# Antibody substitutions on a strand-and-loop face of YigI

One face of the medium/long-chain acyl-CoA thioesterase YigI posed a mixed chemical problem. Its strands exposed leucine and tryptophan among charged side chains, beside an acidic loop, so an antibody had to cover nonpolar surface without leaving buried charges unpaired. All structures and binding effects described here were predicted by computation, not measured.

Target: MEELKKILYKRIPYYSTLGLELQEIGNGKASFALPLREELMQNGKVHGGVLASLIDSSCACAAISLIYPDGYITTIDLQVEFLKPVSKGRLLCRAKCIKSGKNISFCKAKVWNSDGELICTGSSQLLRIS

Starting Fv: VH: QVQLQESGPGLVKPSETLSLTCTVSGFSVGKYLWHWVRQAPGKGLEWLGVIPSPGPTMYNTPFTSRLTISVDTSKNQFSLKLSSVTAADTAVYYCARTKKDALGHWGQGTLVTVSS VL: EIVLTQSPDFQSVTPKEKVTITCRASQSVKNYLHWYQQKPDQSPKLLIKHASTLESGIPSRFSGSGSGTDFTLTINSLEAEDAATYYCQQYLAMIQTFGQGTKLEIK

Computed backbone of the complex, before any changes:
């Protein structure tokens, strides 16, 4: 887990730029925390792109956990449902790879706020590229 | 306003399954993170796990093979099952809810004794 | 995993005194450290969240400080009703932990 985490953060500087904190990666699962800050807001609410990035990153890590070091992936489809606005606190996201096919992995994810309320759901398909 | 109430048998035989239910009022069980915490007599608090409803549970490492936490949205309840119990599992069991990254709402607790 | 070590385990205290309890984490928990009070035969009660934020309804004589690995709970001018066991708790990682507790008794 720690070695894979170092590699992911080195290869994907966006994780540090967004402020993502990897909590879990392994066995087709991944979890991120994202402490919220003003730069992530639009009209006092978290920008939808931030939530999409959180879900995509979590799904990608879940898929990577089943194929690393023998393969890598790229996102080819991402769907996000925004259920509840959020303006402060910390977000928690958990993703699961529900099918790791030869060429395509299918992942789902959910996001909760600091009170444990569900604020967002998503799904992703990721293409194996190596 | 928010109430959490643990219920279940107060006595469980060794090697059997300990089963508890937390009944929730004031909030939908389907929309929050729910926890189980226990406290052996004279000992400290021990976090057991959390269920996001719906979603995969997270268990404290020693309990991953024995512990199941589940949700019943139709009864507005969540439950704990701990298999293969021993005397070391004798404790007061609390249900709790996440609030601002902390456990802000607690049940009254229920004592479960593991004895033959 | 993240271990929280409290000091002292037990302290006999006099009303009106200032009381200090410490919690040390085995690795940084940032400010995701919370304090609870538990009186005999009662459920734990949240006192302080995020190291220093007082929970609604908690008397102002309670305060918290620290970040990272070293945290302090302070009771300024102890009241008799503050005789209880105090726990720190971290929620940085998905798996949460409590300190072993600090019991305060009135002399």
């Amino acid at each position: 887990m720690e070695e894979l985490k170092k590699i992911l953060y080195k290869r994907i500087p966006y994780y540090s730029t967004l402020g993502l904190e990897l909590q879990e990666i392994g066995n087709g699962k991944a979890s991120f925390a994202l402490p919220l800050r003003e730069e992530l807001m639009q009209n006092g609410k978290v920008h939808g792109g931030v939530l999409a990035s959180l879900i995509d990153s979590s799904c990608a890590c879940a898929a990577i956990s089943l194929i690393y070091p023998d393969g890598y992936i790229t996102t080819i489809d991402l769907q996000v449902e925004f259920l509840k606005p959020v303006s402060k606190g910390r977000l928690l996201c958990r993703a699961k790879c529900i099918k790791s096919g030869k060429n395509i992995s299918f992942c789902k994810a959910k996001v909760w706020n600091s009170d444990g309320e569900l604020i967002c759901t998503g799904s992703s398909q990721l293409l194996r590229i190596s | 306003q928010v109430q959490l109430q643990e219920s279940g048998p107060g006595l469980v035989k060794p090697s059997e399954t300990l089963s508890l239910t937390c009944t929730v009022s004031g909030f939908s069980v389907g929309k929050y993170l729910w926890h189980w915490v226990r406290q052996a007599p004279g000992k400290g608090l021990e976090w057991l796990g959390v269920i996001p409803s719906p979603g995969p549970t997270m268990y404290n490492t020693p309990f991953t093979s024995r512990l199941t936490i589940s949700v019943d949205t139709s009864k507005n309840q969540f439950s704990l099952k701990l298999s293969s119990v021993t005397a070391a599992d004798t404790a007061v069991y609390y249900c709790a809810r996440t609030k601002k990254d902390a456990l802000g709402h607690w049940g009254q607790g229920t004592l479960v004794t593991v004895s033959s | 995993e993240i271990v929280l070590t409290q000091s002292p385990d037990f302290q006999s205290v006099t009303p009106k005194e200032k009381v200090t309890i410490t919690c040390r984490a085995s690795q940084s928990v940032k400010n995701y450290l919370h304090w609870y009070q538990q009186k005999p035969d009662q459920s734990p009660k949240l006192l302080i969240k995020h190291a220093s934020t007082l929970e609604s309804g908690i008397p102002s004589r309670f305060s918290g400080s620290g970040s990272g690995t070293d945290f302090t709970l302070t009771i300024n001018s102890l009241e008799a009703e503050d005789a209880a066991t105090y726990y720190c708790q971290q929620y940085l990682a998905m798996i949460q932990t409590f300190g072993q507790g600090t019991k305060l008794e009135i002399k």

Antibody residues are labelled HC (heavy chain) or LC (light chain) and numbered sequentially along each chain. Unlabelled residues belong to the target. Each step modified the template, the best design up to that point.

## Step 1: LC Y32Q/Y91W

LC Y32Q/Y91W ranked far lower than the starting design. LC Tyr32 had rested against Arg90, to which LC Tyr91 made a backbone hydrogen bond. The variant could not be placed reliably, so disruption around that arginine was only a possible explanation.

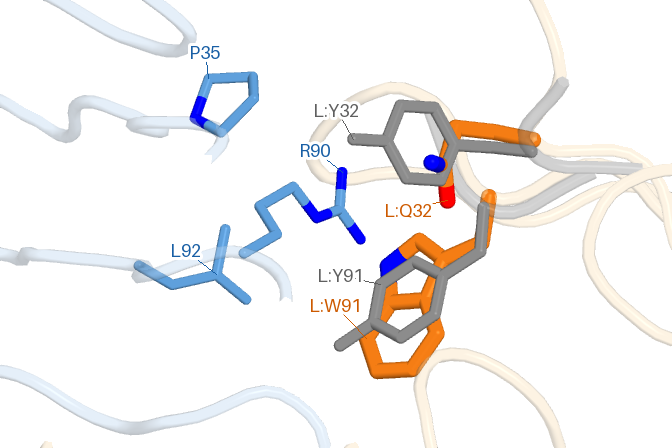
LC Y32Q/Y91W is overlaid on the template's pose near Pro35, Arg90 and Leu92, with old side chains gray, new ones orange and target residues blue. In every panel, a dashed line is a polar contact in that particular model; the text follows the consensus of the predictions, so the two can differ.

## Step 2: HC L33F and LC L92Y

HC L33F with LC L92Y was expected to enhance affinity greatly and became the template. HC Leu33 had touched only Gly116. Phenylalanine lost the backbone hydrogen bond there but also reached Leu92 and Trp112, while HC Tyr32 picked up a backbone bond to Gly116. LC Tyr92 traded a backbone bond to Arg90 for glancing contacts. Better nonpolar coverage was a plausible cause, although neither substitution was tested alone.

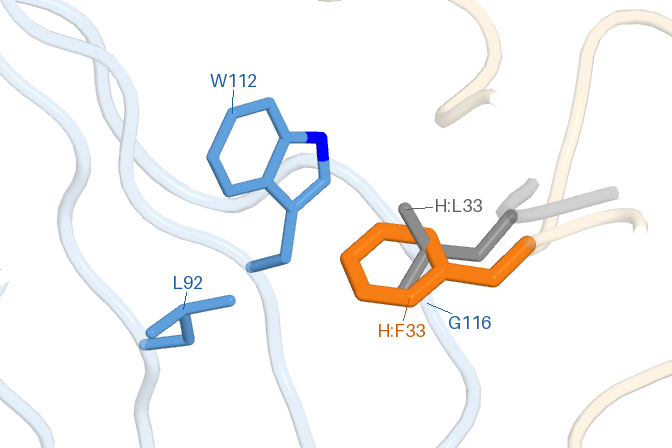
HC L33F is shown with Leu92, Trp112 and Gly116.

## Step 3: HC P56W/K100H

HC P56W/K100H left the ranking essentially unchanged and was not kept. Tryptophan retained proline's contacts with Arg94 and Trp112 and spread toward Lys96, Lys108 and Lys110. Histidine lost lysine's salt bridge and packing with Asp115. A gain and a loss may have cancelled.

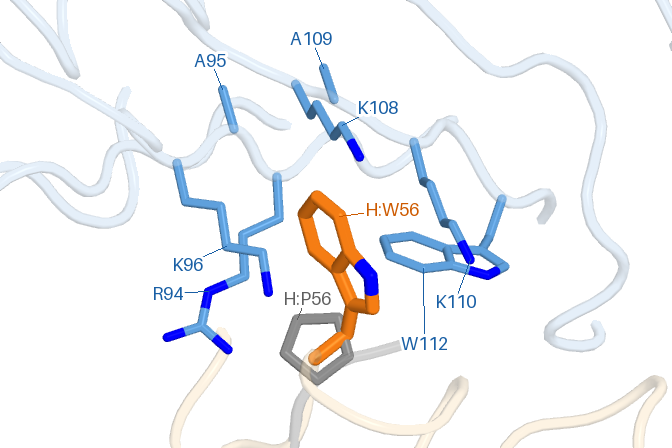
HC P56W is shown among target residues including Arg94, Lys96, Lys110 and Trp112.

## Step 4: HC K31P and LC Y91H

Combining HC K31P with LC Y91H lowered the ranking sharply. HC Lys31 had only grazed Gly116, whereas proline lay against Glu117 and bonded to its backbone. However, neighbouring HC Tyr32 lost its hold on Gly116 and Glu117, and HC Thr98 left Asp115. LC His91 preserved the backbone bond to Arg90. The losses suggested a poorer fit along the acidic loop, without isolating either substitution.

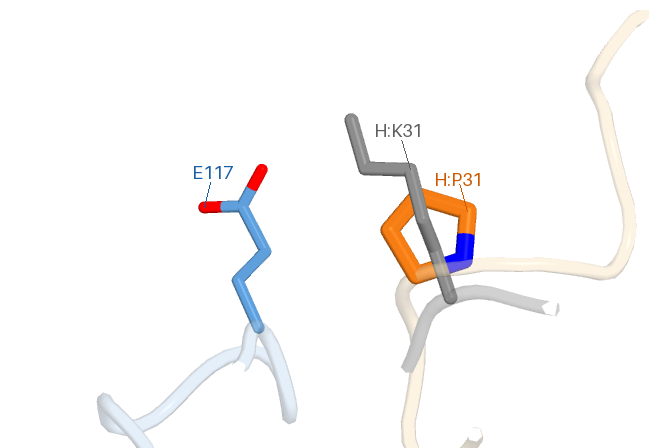
HC K31P is shown beside Glu117.

## Step 5: HC T98A

HC T98A was expected to reduce affinity greatly. Threonine had packed against Asp115, while alanine made no lasting contact. The salt bridges from HC Lys100 to Asp115 and from HC Asp101 to Arg90 also disappeared, suggesting that threonine helped position the rest of CDR-H3.

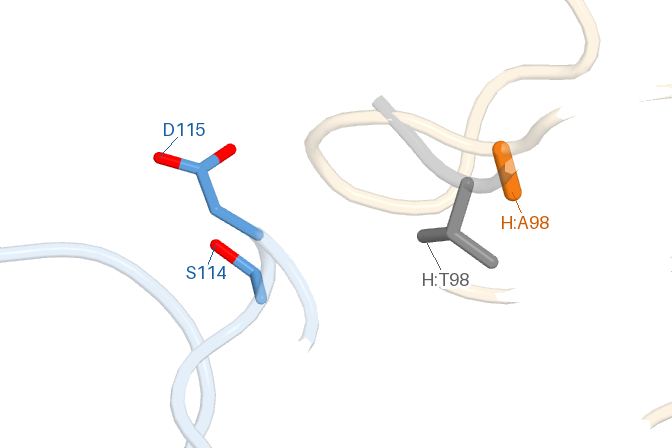
HC T98A is shown with Ser114 and Asp115.

## Step 6: HC P52Y

HC P52Y ranked higher and was carried forward. Proline had touched only Trp112, whereas tyrosine also covered Leu92 and Arg94. An aromatic ring can lie against both hydrocarbon and arginine's flat charged group, which probably outweighed losses such as the contact between HC Phe33 and Leu92.

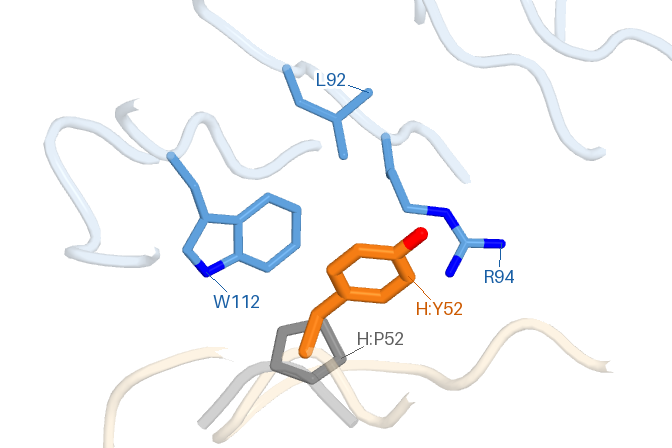
HC P52Y is shown with Leu92, Arg94 and Trp112.

## Step 7: HC D101Y

With HC D101Y, the design ranked far below the template. Aspartate had sat against Ser114 and formed a backbone-to-backbone hydrogen bond with it. Tyrosine touched Gly89 and Ser114 but lost that bond, and HC Lys100 stopped packing against Asp115. The bulky ring may have displaced CDR-H3.

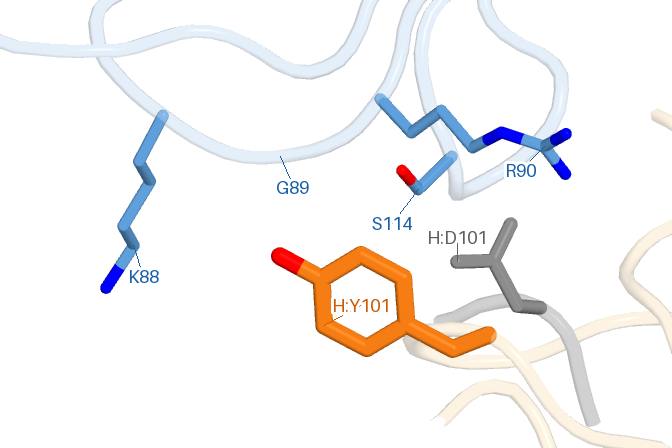
HC D101Y is shown with Lys88, Gly89, Arg90 and Ser114.

## Step 8: HC D101H

HC D101H also ranked far lower. Histidine kept aspartate's Ser114 contacts and added a hydrogen bond to the Arg90 backbone, but HC Lys100 lost its packing and salt bridge with Asp115. Losing the Ser114 bond therefore could not explain both results. More likely, a small acidic residue suited this space near Arg90 better than either ring.

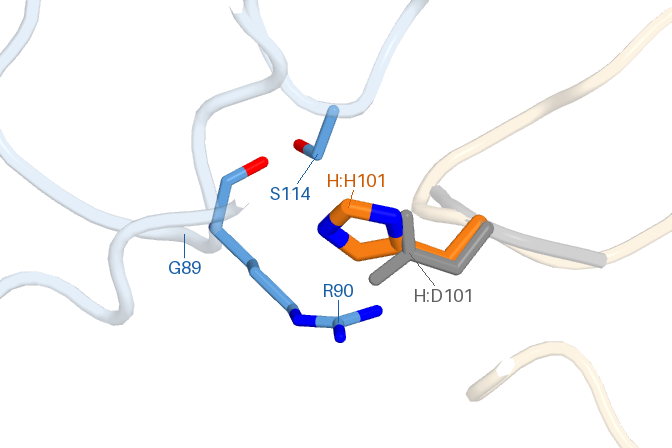
HC D101H is shown with Gly89, Arg90 and Ser114.

## Step 9: HC K31I/F33D/D101G

HC K31I/F33D/D101G was predicted to reduce affinity severely. In the template, HC Phe33 covered Trp112 and Gly116, HC Asp101 held Ser114, and HC Lys31 had no stable partner. No dependable binding geometry emerged for the variant. Placing a carboxylate against nonpolar surface and loosening CDR-H3 with glycine were both plausible costs.

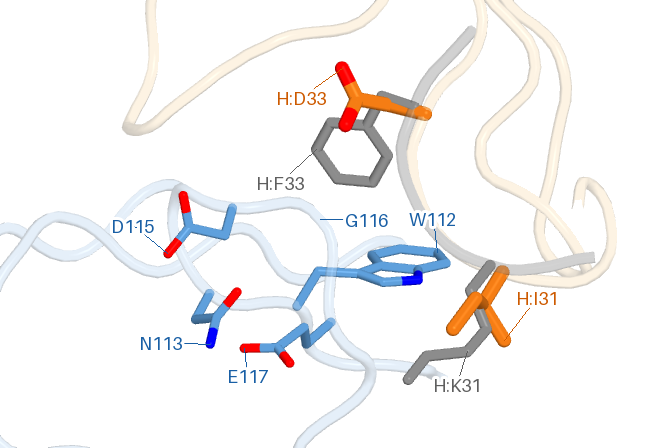
HC K31I/F33D is overlaid on the template's pose near Trp112, Asp115, Gly116 and Glu117.

## Step 10: HC Y32R/P54Q

HC Y32R/P54Q ranked level with the template, which was retained. Arginine formed a salt bridge with Glu117 but gave up tyrosine's backbone bond to Gly116. Where proline had brushed Lys110, glutamine made a backbone bond to it and reached Leu118. HC Ser53 gained hydrogen bonds too. The new polar contacts may only have repaid the cost of shedding water.

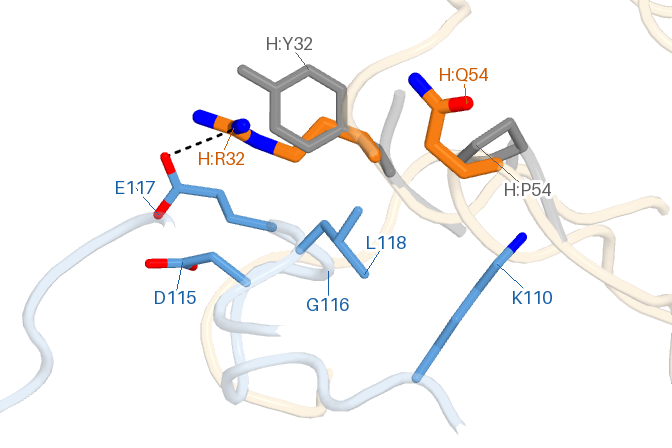
HC Y32R/P54Q is shown with Lys110, Gly116, Glu117 and Leu118.

## Step 11: HC P56D

HC P56D was expected to enhance affinity and entered the template. Proline had lain against Arg94 and Trp112. Aspartate stayed against Arg94 and formed a salt bridge with it, while HC Phe33 regained Leu92. Pairing a charge on this basic stretch of strand probably supplied the advantage.

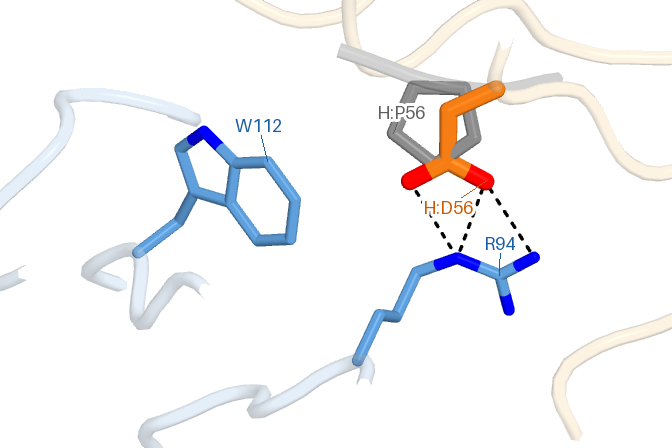
HC P56D is shown with Arg94 and Trp112.

## Step 12: HC D56A/T57V and LC Y32V

HC D56A/T57V with LC Y32V ranked lower. Alanine removed the Arg94 salt bridge, although HC Val57 made a backbone bond to that residue, which threonine had only skimmed. LC Val32 scarcely reached Arg90, where tyrosine had packed. Looser contact with either arginine could have explained the decline.

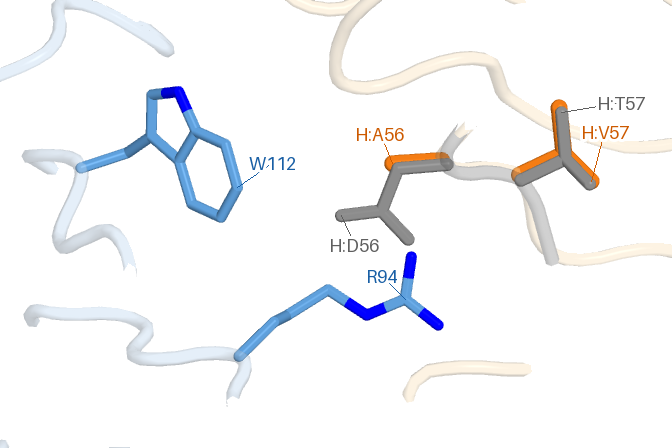
HC D56A/T57V is shown with Arg94 and Trp112.

## Step 13: HC F33M/Y52V

Predicted affinity fell with HC F33M/Y52V. The two rings had jointly covered Leu92, Arg94, Trp112 and Gly116, but methionine kept only Gly116 and valine only Trp112. HC Asp56 also lost its salt bridge, suggesting that the rings supported nearby contacts as well as burying surface.

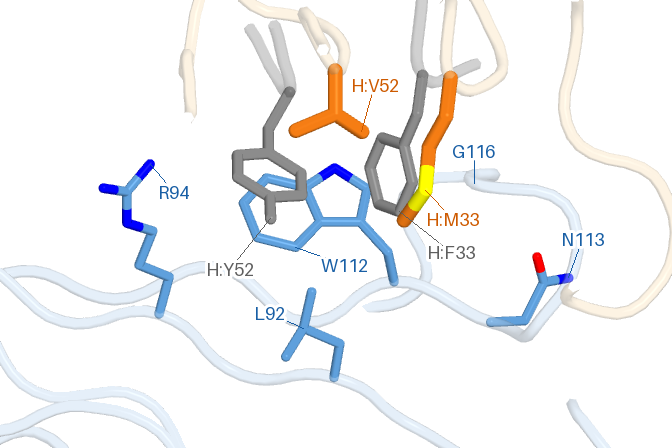
HC F33M/Y52V is shown with Leu92, Arg94, Trp112 and Gly116.

## Step 14: HC Y52I

HC Y52I ranked below the template. Isoleucine still met Arg94 and Trp112 but missed Leu92, and LC Met94 lost contact with Arg94. As with proline and valine at this position, nonpolar character seemed a poor substitute for the reach of an aromatic ring.

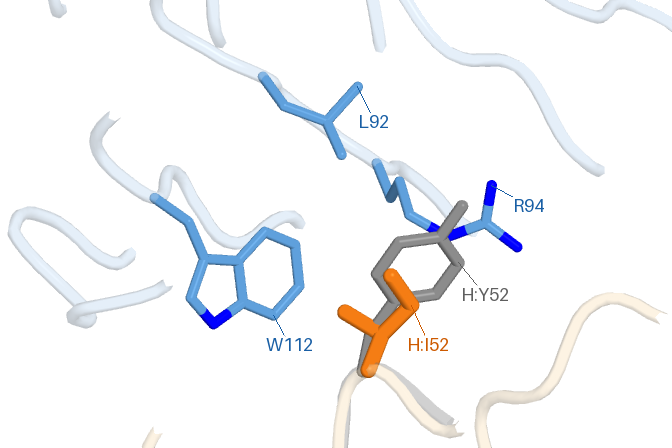
HC Y52I is shown with Leu92, Arg94 and Trp112.

## Step 15: HC G55D and LC Y91S/M94L

HC G55D with LC Y91S/M94L ranked higher and became the template. Where glycine had lacked a steady partner, HC Asp55 made a backbone bond to Lys96, bringing negative charge near basic residues. LC Ser91 kept the backbone bond to Arg90, which evidently needed no ring. LC Leu94 retained methionine's contacts with Gln23 and Leu92 and exchanged Ser31 and Arg94 for Glu24. LC Tyr92 also settled against Arg90. No single substitution could be credited.

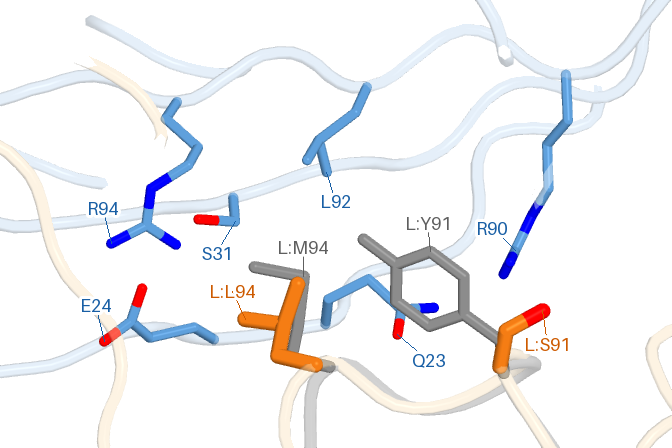
LC Y91S/M94L is shown with Gln23, Glu24, Ser31, Arg90, Leu92 and Arg94.

## Step 16: HC Y52F/K100E and LC L92G

HC Y52F/K100E with LC Y92G left expected affinity about the same and was not adopted. HC Phe52 matched tyrosine's contacts, suggesting that the hydroxyl was dispensable. HC Glu100 kept the backbone bonds to Ser114 and Asp115 but lost lysine's salt bridge and packing. LC Gly92, at a position that began as leucine, only brushed Gln23 and Arg90, whereas tyrosine had engaged Glu21 and Arg90. A regained salt bridge from HC Asp101 to Arg90 may have compensated.

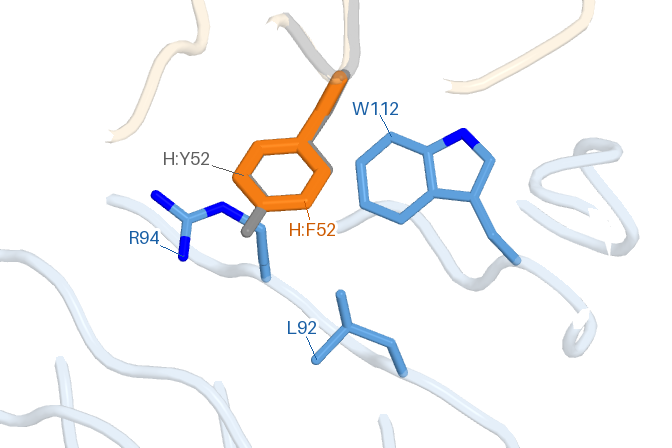
HC Y52F is shown with Leu92, Arg94 and Trp112.

## The resulting design

The best design came from step 15. It carried HC L33F/P52Y/G55D/P56D and LC Y91S/L92Y/M94L, ranked far higher than the start, and had a confidently predicted interface.

Final Fv: VH: QVQLQESGPGLVKPSETLSLTCTVSGFSVGKYFWHWVRQAPGKGLEWLGVIYSPDDTMYNTPFTSRLTISVDTSKNQFSLKLSSVTAADTAVYYCARTKKDALGHWGQGTLVTVSS VL: EIVLTQSPDFQSVTPKEKVTITCRASQSVKNYLHWYQQKPDQSPKLLIKHASTLESGIPSRFSGSGSGTDFTLTINSLEAEDAATYYCQQSYALIQTFGQGTKLEIK

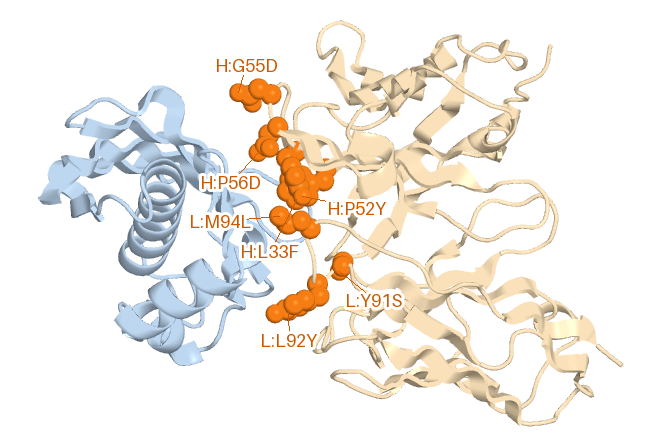
The whole complex is shown with YigI pale blue, the antibody pale orange and the substituted side chains as orange spheres.

## What the predictions favored

The predictions favored aromatic rings at HC 33 and 52 over the target's Leu92 and Trp112, with aspartate at HC 56 pairing with Arg94. Along the Ser114 to Glu117 loop, they favored keeping HC Thr98 and HC Asp101, while HC 100 accepted other side chains in combined substitutions. Around Arg90, the best design used packing from LC Tyr32 and LC Tyr92 and a backbone bond from LC Ser91. That serine, HC Asp55 and LC Leu94 were supported only as a group.

The clearest choices to avoid were alanine at HC 98, bulky rings at HC 101 and aliphatic replacements at HC 52. Combinations that removed the ring at HC 33 or LC 32 also ranked lower. Extra contacts alone did not ensure higher predicted affinity, particularly when the hold on the acidic loop loosened.